# Binding an arginine-rich surface of a GABA-B receptor Sushi domain

A surface rich in arginine poses an awkward chemical problem. Each arginine ends in a charged group that is costly to strip of water, yet its long stem offers room for nonpolar packing, so a binder must balance charge, shape and hydrogen bonding. The target here, a Sushi domain of the rat gamma-aminobutyric acid type B receptor subunit 1, presents such a surface to an antibody Fv.

Target sequence: CQIIHPPWEGGIRYRGLTRDQVKAINFLPVDYEIEYVCRGEREVVGPKVRKCLANGSWTDMDTPSRC

Starting design: VH: EVQLVESGGGLVQPGGSLRLSCAASGFTFSDYTMNWVRQAPGKGLEWVGEIKTKADSYTTHYAESVKGRFTISRDDSKNSLYLQMNSLKTEDTAVYYCARTSSPGNIVGFSENSLDPWGQGTTVTVSS VL: DIVMTQTPLSLSVTPGQPASISCKSSQSLLDIYGNNDLNWVLQKPGQSPQRLIYEGSYRSSGVPDRFSGSGSGTDFTLKISRVEAEDVGVYYCMQGLDGPTFGQGTKLEIK

Computed backbone of the complex, before any changes:
Amino acid sequence: CQIIHPPWEGGIRYRGLTRDQVKAINFLPVDYEIEYVCRGEREVVGPKVRKCLANGSWTDMDTPSRC
Amino acid sequence: EVQLVESGGGLVQPGGSLRLSCAASGFTFSDYTMNWVRQAPGKGLEWVGEIKTKADSYTTHYAESVKGRFTISRDDSKNSLYLQMNSLKTEDTAVYYCARTSSPGNIVGFSENSLDPWGQGTTVTVSS
Amino acid sequence: DIVMTQTPLSLSVTPGQPASISCKSSQSLLDIYGNNDLNWVLQKPGQSPQRLIYEGSYRSSGVPDRFSGSGSGTDFTLKISRVEAEDVGVYYCMQGLDGPTFGQGTKLEIK
């Protein structure tokens, strides 16, 4: 899948990667999961996690994730 | 609750050495960049330096005023941050605060050097 | 180093009246994600610093909504809509983009 980068309303957790690695990567492998994280006490409304599918698209992209 | 508690402050002569400690609790210490900030009596805040996480190879950065004299280290197994101060000058007299970079190192999109929370501070006096 | 310039350096305010503090940076504080790396910090008398505002406009947990931050790039403003006695202290702006640096501080006093 093509990597999803900030700026989103909050941050994105990329498990197993450093910030420098994320800046250098254009694609994430199948089954990789990203996690949306909100600032402060705000919570994610919508999917918190998106997973890379075999067809190269992320799960639940038709439903927006917001803080 | 997230807490940072500094210790090790005291009176030392110019040219002397002192080691400060900061005990952390209430969060996963190993995931966060940690900072030292100081405040001379009656003066403003001055950033001293930082130490990053294991994933960033514990990289340190220092303000020019302290390079070569101060060393920041951490022990993730003890949830502790340290400041080794050598070749102390009277200008180093200050309250020293530890402060946490507010977001963990594996989250992208937040400010890297936003500082929250801060400790209570420990006083270092360098005087003849 | 990024230089942070605060105005005014001292402010005396009647309780219930608004207050405004300006902070200007020597270069843009926008990061590569479009966030302003600007923080407002309050140090109340005899206390350690506490973060009020981060990323230019976001209030820290527990900060009353009478505090608001605005601005972008190089020019930022902290506003207190109705000053209360508990708001006395020194307000610092801080950039976190490139080795944190602080403004000189603005001392807020009650008239």

All structures and changes in binding described here are computed, not measured. Binder residues carry the prefix H: or L: for the heavy or light chain, and target residues carry none. Numbering runs sequentially along each chain rather than by an antibody scheme.

In the starting model, CDR-H3 pairs with the backbone of the target strand at Ile12 and Tyr14 and reaches the helical Arg19, while the light chain gathers around Arg39 in a loop. Each variant applies script-chosen swaps to the incumbent, the best design so far.

## 1. H:Pro104 to Asp

H:Pro104, in CDR-H3, hydrogen-bonds to Arg19 through its backbone. The swap to Asp moves predicted binding in neither direction, and the incumbent stays. The aspartate cannot be placed reliably, so the contacts do not explain why an added acid brings no gain on this basic surface.

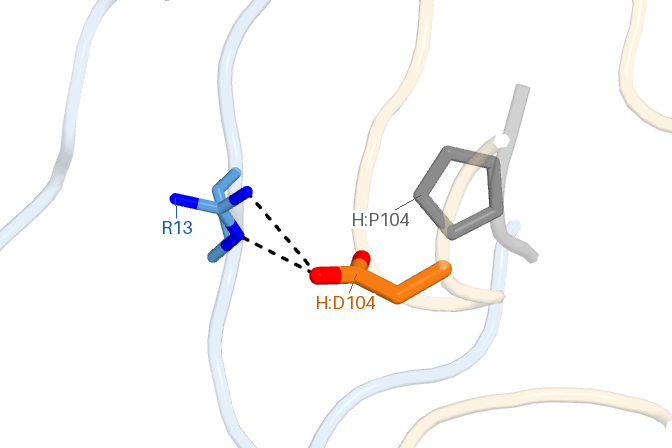
H:Pro104 to Asp is shown with Arg13, with the old side chain gray, the new one orange and the target blue, as in all close-ups. In every panel, a dashed line is a polar contact in that particular model; the text follows the consensus of the predictions, so the two can differ.

## 2. L:Tyr54 to Gln

The framework residue L:Tyr54 rests against Arg39. In silico, the glutamine variant's affinity is on par with the incumbent's, and the swap is not kept. Glutamine only grazes Arg39. Elsewhere, a backbone bond to Arg19 passes from H:Pro104 to H:Phe110, L:Ser61 meets Glu41, and L:Tyr33 leaves Pro6. These adjustments may offset the lost ring.

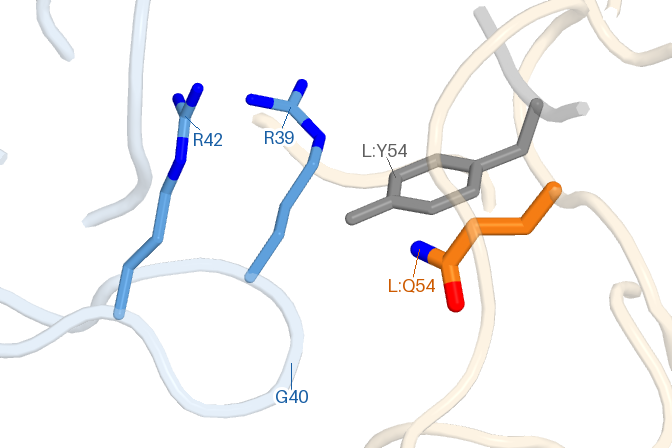
L:Tyr54 to Gln is shown with Arg39, Gly40 and Arg42.

## 3. H:Gly105 to Asp

H:Gly105, in CDR-H3, makes only glancing contact with Arg19. With Asp in its place, predicted binding is enhanced, and this variant becomes the incumbent. The residue now forms a backbone-to-backbone hydrogen bond with Arg19. No salt bridge appears, so the gain may come from replacing a flexible glycine and steadying the main chain, more than from charge.

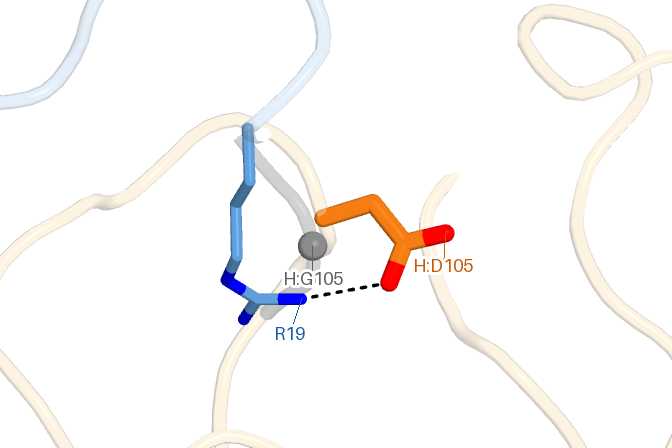
H:Gly105 to Asp is shown with Arg19.

## 4. H:Asp56 to Tyr

H:Asp56, in CDR-H2, lies against Thr18 and near the like-charged Asp20. The predicted effect of tyrosine is neutral, leaving the incumbent in place. Tyrosine keeps the Thr18 contact, removes the charge opposition and hydrogen-bonds to the backbone of Arg19. Since this yields no net gain, the repulsion is probably mild.

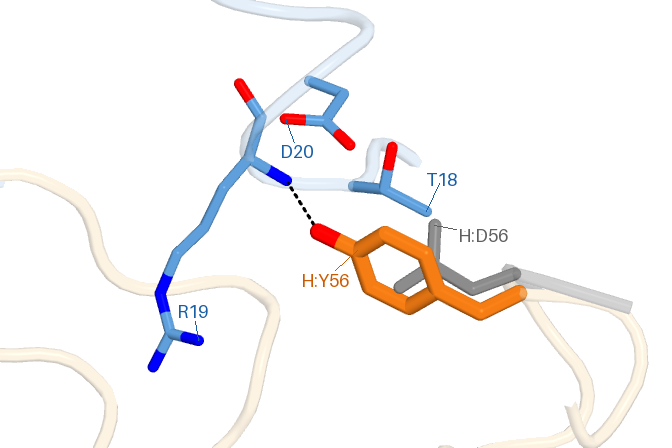
H:Asp56 to Tyr is shown with Thr18, Arg19 and Asp20.

## 5. L:Asn35 to Tyr

L:Asn35, in CDR-L1, hydrogen-bonds to Arg39. The tyrosine variant's computed affinity declines relative to the incumbent, and the swap is dropped. No dependable pose emerges for the new residue. A large ring may be unable to reproduce the short amide's bond, although that remains conjecture.

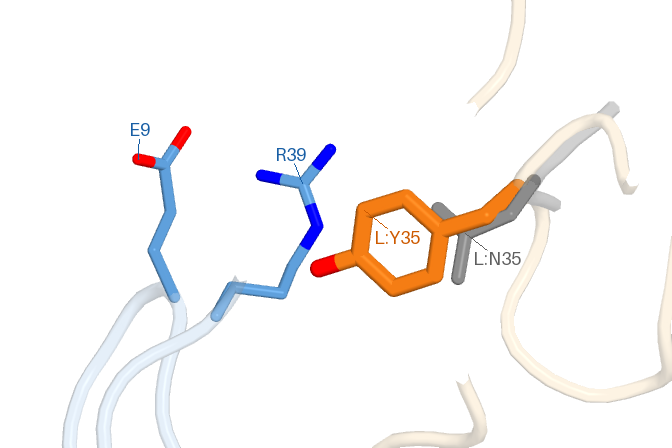
L:Asn35 to Tyr is shown with Glu9 and Arg39, the old binder superimposed on the new pose.

## 6. L:Leu30 to Val

L:Leu30, also in CDR-L1, has no lasting contact with the target. With valine there, binding is predicted to be slightly enhanced, and the swap is carried forward. Valine makes no consistent contact either, so the interface does not explain this small gain.

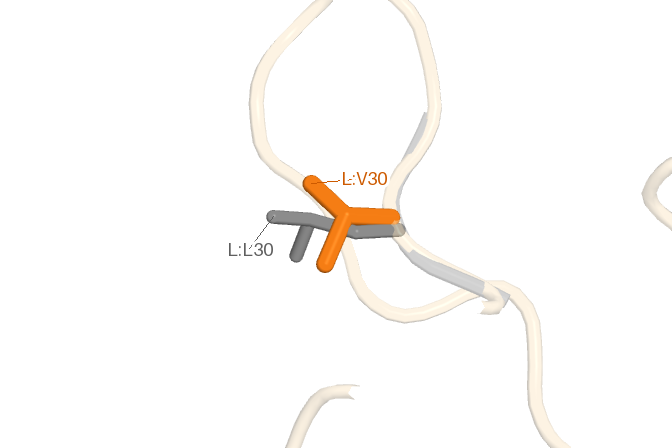
L:Leu30 to Val is shown with no target residue near enough to draw.

## 7. H:Ala55 to Gly, H:Ser103 to Ile and H:Asp105 to Ala

H:Ala55, in CDR-H2, brushes Thr18, while H:Ser103 and H:Asp105, in CDR-H3, bond to Arg19 through their backbones. Together the swaps move predicted binding upward, and all three enter the incumbent.

The backbone of H:Gly55 bonds to Gln21, H:Ile103 lies against Arg19, and H:Ala105 touches Thr18 while keeping the main-chain bond to Arg19. Nearby, H:Lys52 gains a salt bridge to Asp20 and H:Asp56 a hydrogen bond to Thr18. H:Gly109 loses its bond to Arg39, and CDR-L1 releases Lys23 and Pro6. A closer fit around the helix plausibly outweighs these losses, though no single swap can take the credit. The result also fits the idea that H:105 needs no charge.

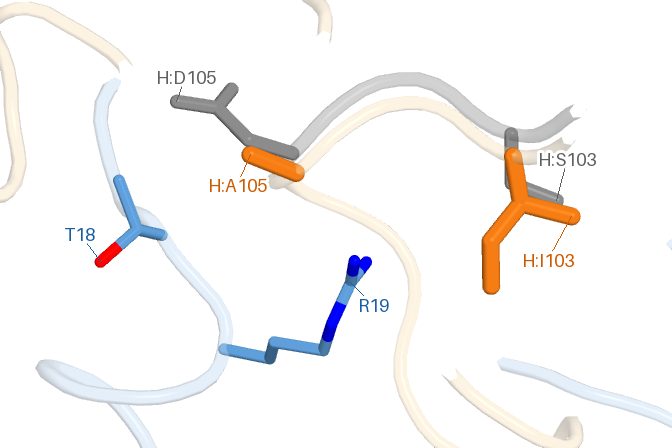
H:Asp105 to Ala and H:Ser103 to Ile are shown with Thr18 and Arg19.

## 8. H:Val108 to Arg

H:Val108, in CDR-H3, pairs with the backbone of Ile12 and nestles among Tyr14, Arg19 and Val22. In silico, the arginine variant's affinity falls far below the incumbent's, and it is discarded.

Arginine retains the Ile12 bond, still touches Tyr14 and Val22, and bonds to the backbones of Val22 and Ile25. However, the pose shifts: H:Asp31 gains salt bridges to Arg13 and Arg15, while CDR-H2 loses its bonds to Thr18, Asp20 and Gln21. A long cation probably cannot occupy this largely nonpolar niche beside Arg19 without displacing the binder.

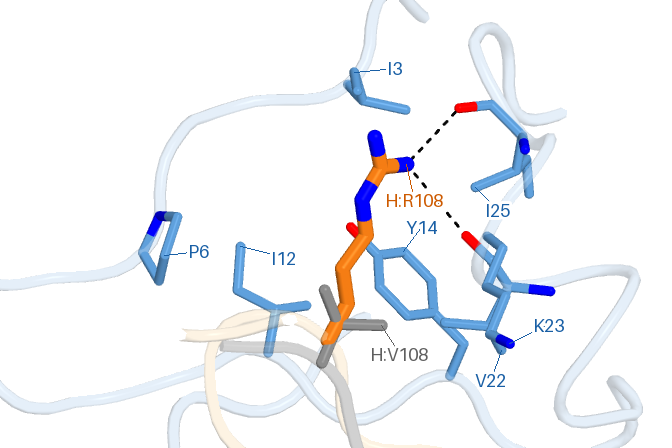
H:Val108 to Arg is shown with residues including Ile12, Tyr14, Val22 and Ile25.

## 9. H:Asn106 to Trp

H:Asn106, in CDR-H3, leans on Arg13 and pairs with the backbone of Tyr14. With tryptophan there, predicted binding is greatly reduced, and the incumbent stands. The model gives no trustworthy placement for the new residue. One possibility is that the bulky indole disrupts the close approach that backbone pairing requires.

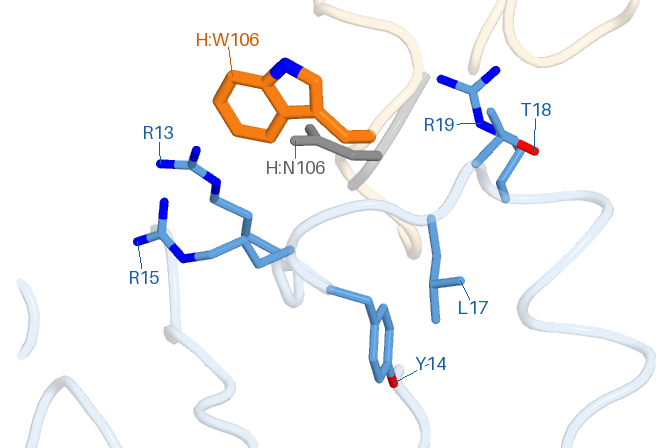
H:Asn106 to Trp is shown with Arg13, Tyr14, Arg15, Leu17, Thr18 and Arg19.

## 10. H:Ile107 to Glu

H:Ile107, in CDR-H3, contacts Arg13 and Val37, and its backbone bonds to Arg19. Predicted binding shows no clear movement with glutamate, so isoleucine stays. Glutamate keeps the backbone bond and the Arg13 packing, and adds a salt bridge to Arg13, but loses Val37. The ion pair may merely repay the lost nonpolar contact and the cost of desolvating an acid.

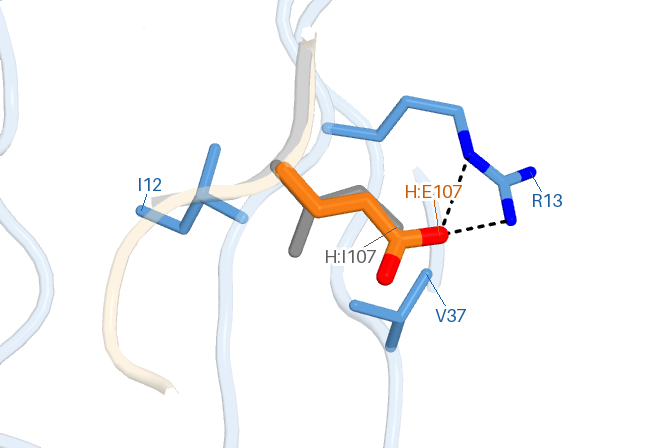
H:Ile107 to Glu is shown with Ile12, Arg13 and Val37.

## 11. H:Thr53 to Val, L:Ser60 to Asp and L:Gly99 to Leu

H:Thr53, in CDR-H2, skims Thr18, whereas L:Ser60 in CDR-L2 and L:Gly99 in CDR-L3 have no persistent target contact. The variant's computed affinity improves over the incumbent, which it replaces. Valine still only skims Thr18, and neither new light-chain residue engages the target steadily. The contacts thus leave the gain unexplained, and the swaps' separate contributions are unknown.

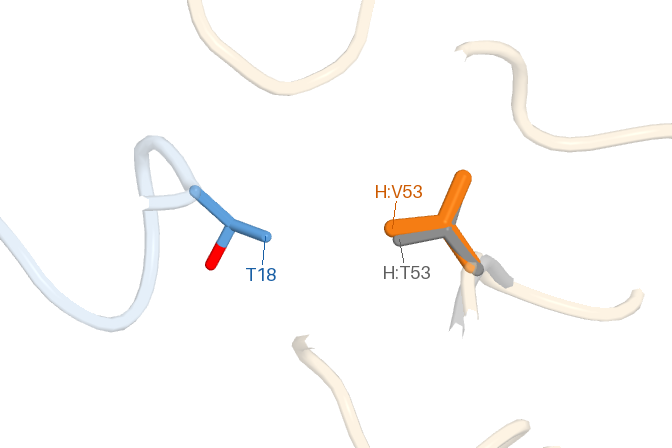
H:Thr53 to Val is shown with Thr18.

## 12. H:Asp56 to Ser

H:Asp56 now hydrogen-bonds to Thr18 and sits against both Thr18 and the like-charged Asp20. With serine substituted, binding is expected to be maintained, and the incumbent is retained. Serine hydrogen-bonds to both residues, and L:Tyr33 regains Pro6. As with tyrosine, removing the charge brings no net benefit, suggesting a tolerant position.

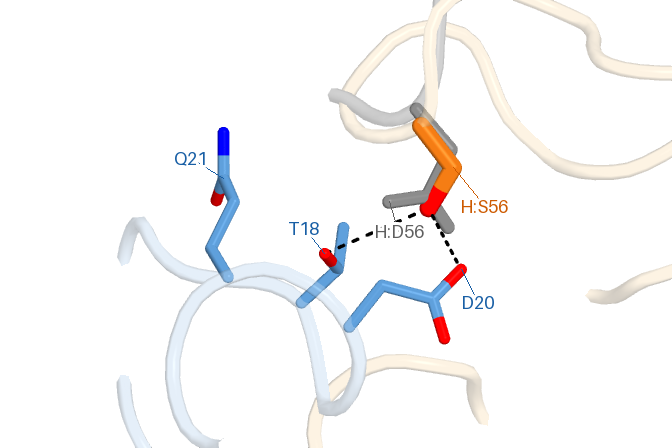
H:Asp56 to Ser is shown with Thr18, Asp20 and Gln21.

## 13. H:Gly55 to His, H:Asp56 to Gln and H:Val108 to Asn

The backbone of H:Gly55 bonds to Gln21, H:Asp56 contacts Thr18 and Asp20, and H:Val108 pairs with Ile12 amid Tyr14, Arg19 and Val22. The swaps send predicted binding sharply downward, and none is kept. None of the new residues can be positioned with confidence. Placing a polar amide in the valine's niche is a reasonable suspect, given the arginine result, but the CDR-H2 swaps may also contribute.

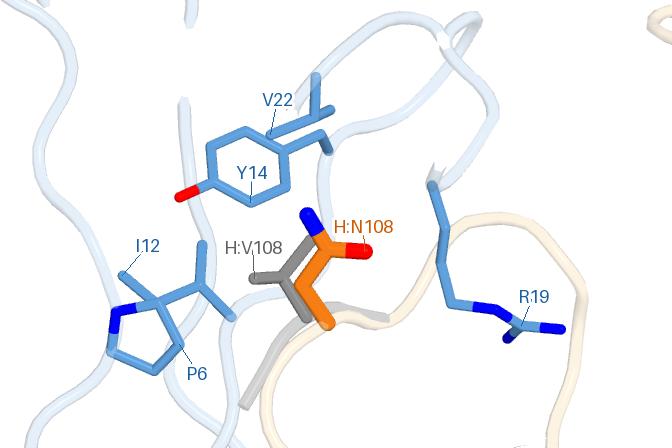
H:Val108 to Asn is shown with Pro6, Ile12, Tyr14, Arg19 and Val22.

## 14. H:Lys52 to Asn

H:Lys52, in CDR-H2, forms a salt bridge with Asp20. In silico, the asparagine variant's affinity roughly matches the incumbent's, and lysine remains. Asparagine has no stable target contact, while H:Val108 and L:Tyr33 pick up Pro6. Either the salt bridge is worth little or the new packing compensates.

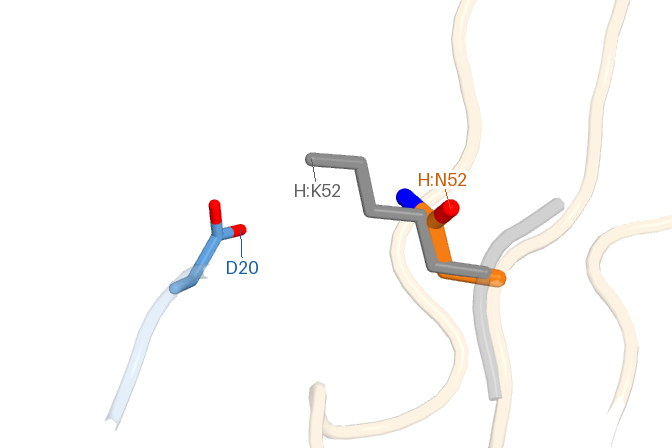
H:Lys52 to Asn is shown with Asp20.

## 15. H:Gly55 to Asn, H:Glu112 to Tyr and L:Tyr58 to Asp

H:Gly55 bonds to Gln21, H:Glu112 in CDR-H3 forms salt bridges with Arg19 and Lys23, and L:Tyr58 in CDR-L2 lies against Arg39 and Arg42. With these swaps applied, modelled binding is reduced, and the incumbent holds.

H:Asn55 keeps the Gln21 bond and adds one to the backbone of Gly16. H:Tyr112 still contacts Arg19 but forms no salt bridges, and L:Asp58 scarcely reaches its arginines. H:Pro104 and H:Ile107 also lose their backbone bonds to Arg19. The losses around the basic residues probably drive the decline, although no swap is tested alone.

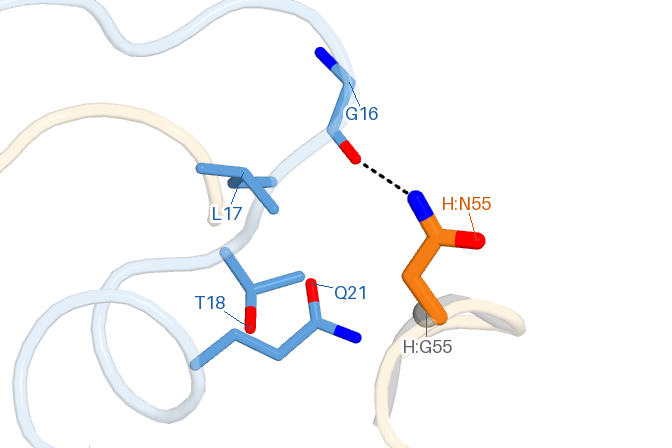
H:Gly55 to Asn is shown with Gly16, Leu17, Thr18 and Gln21.

## The final design and what the target favors

The best design overall is variant 11: VH: EVQLVESGGGLVQPGGSLRLSCAASGFTFSDYTMNWVRQAPGKGLEWVGEIKVKGDSYTTHYAESVKGRFTISRDDSKNSLYLQMNSLKTEDTAVYYCARTSIPANIVGFSENSLDPWGQGTTVTVSS VL: DIVMTQTPLSLSVTPGQPASISCKSSQSLVDIYGNNDLNWVLQKPGQSPQRLIYEGSYRDSGVPDRFSGSGSGTDFTLKISRVEAEDVGVYYCMQGLDLPTFGQGTKLEIK

Relative to the start, it carries H:Thr53 to Val, H:Ala55 to Gly, H:Ser103 to Ile, H:Gly105 to Ala, L:Leu30 to Val, L:Ser60 to Asp and L:Gly99 to Leu. Its predicted binding is far better than the starting design's, with moderate confidence in the modelled interface.

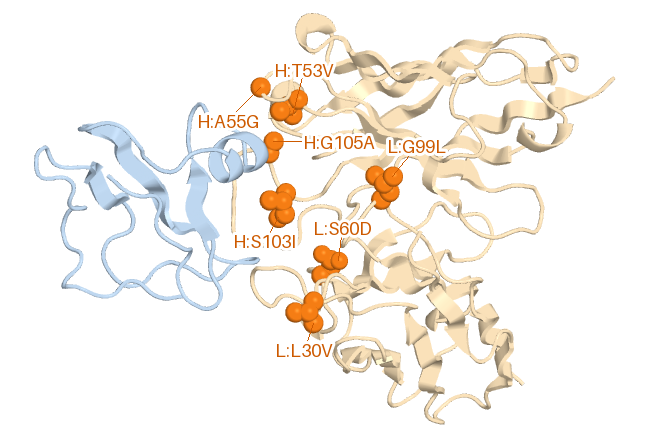
The final complex is shown with the target pale blue, the binder pale orange and the side chains that differ from the start as orange spheres.

The predictions favor an interface carried by CDR-H3, whose backbone bonds to Ile12, Tyr14 and Arg19. They prefer a compact nonpolar side chain at H:108 and a modest one, such as asparagine, at H:106. At H:105, both alanine and aspartate support a main-chain bond that glycine lacks, while H:107 accepts isoleucine or glutamate. H:Phe110, never varied, spreads its ring from Gly10 and Gly11 across to Val37, Cys38 and Arg39.

Around this core, the favored design meets Arg39 with the small amide of L:Asn35, the untested acid L:Glu55 and the ring of L:Tyr58. It meets the helix with the acid H:Glu112, the nonpolar H:Ile103 and the backbone of H:Gly55. Support for those last four residues comes only from combined swaps. H:52, H:56 and L:54 appear tolerant.

The predictions argue against a long cation, and possibly any polar group, at H:108, and against bulky aromatics at H:106 or L:35. Despite the target's positive charge, adding acids is no dependable route to better predicted binding, and preserving backbone pairing and close packing appears to matter more.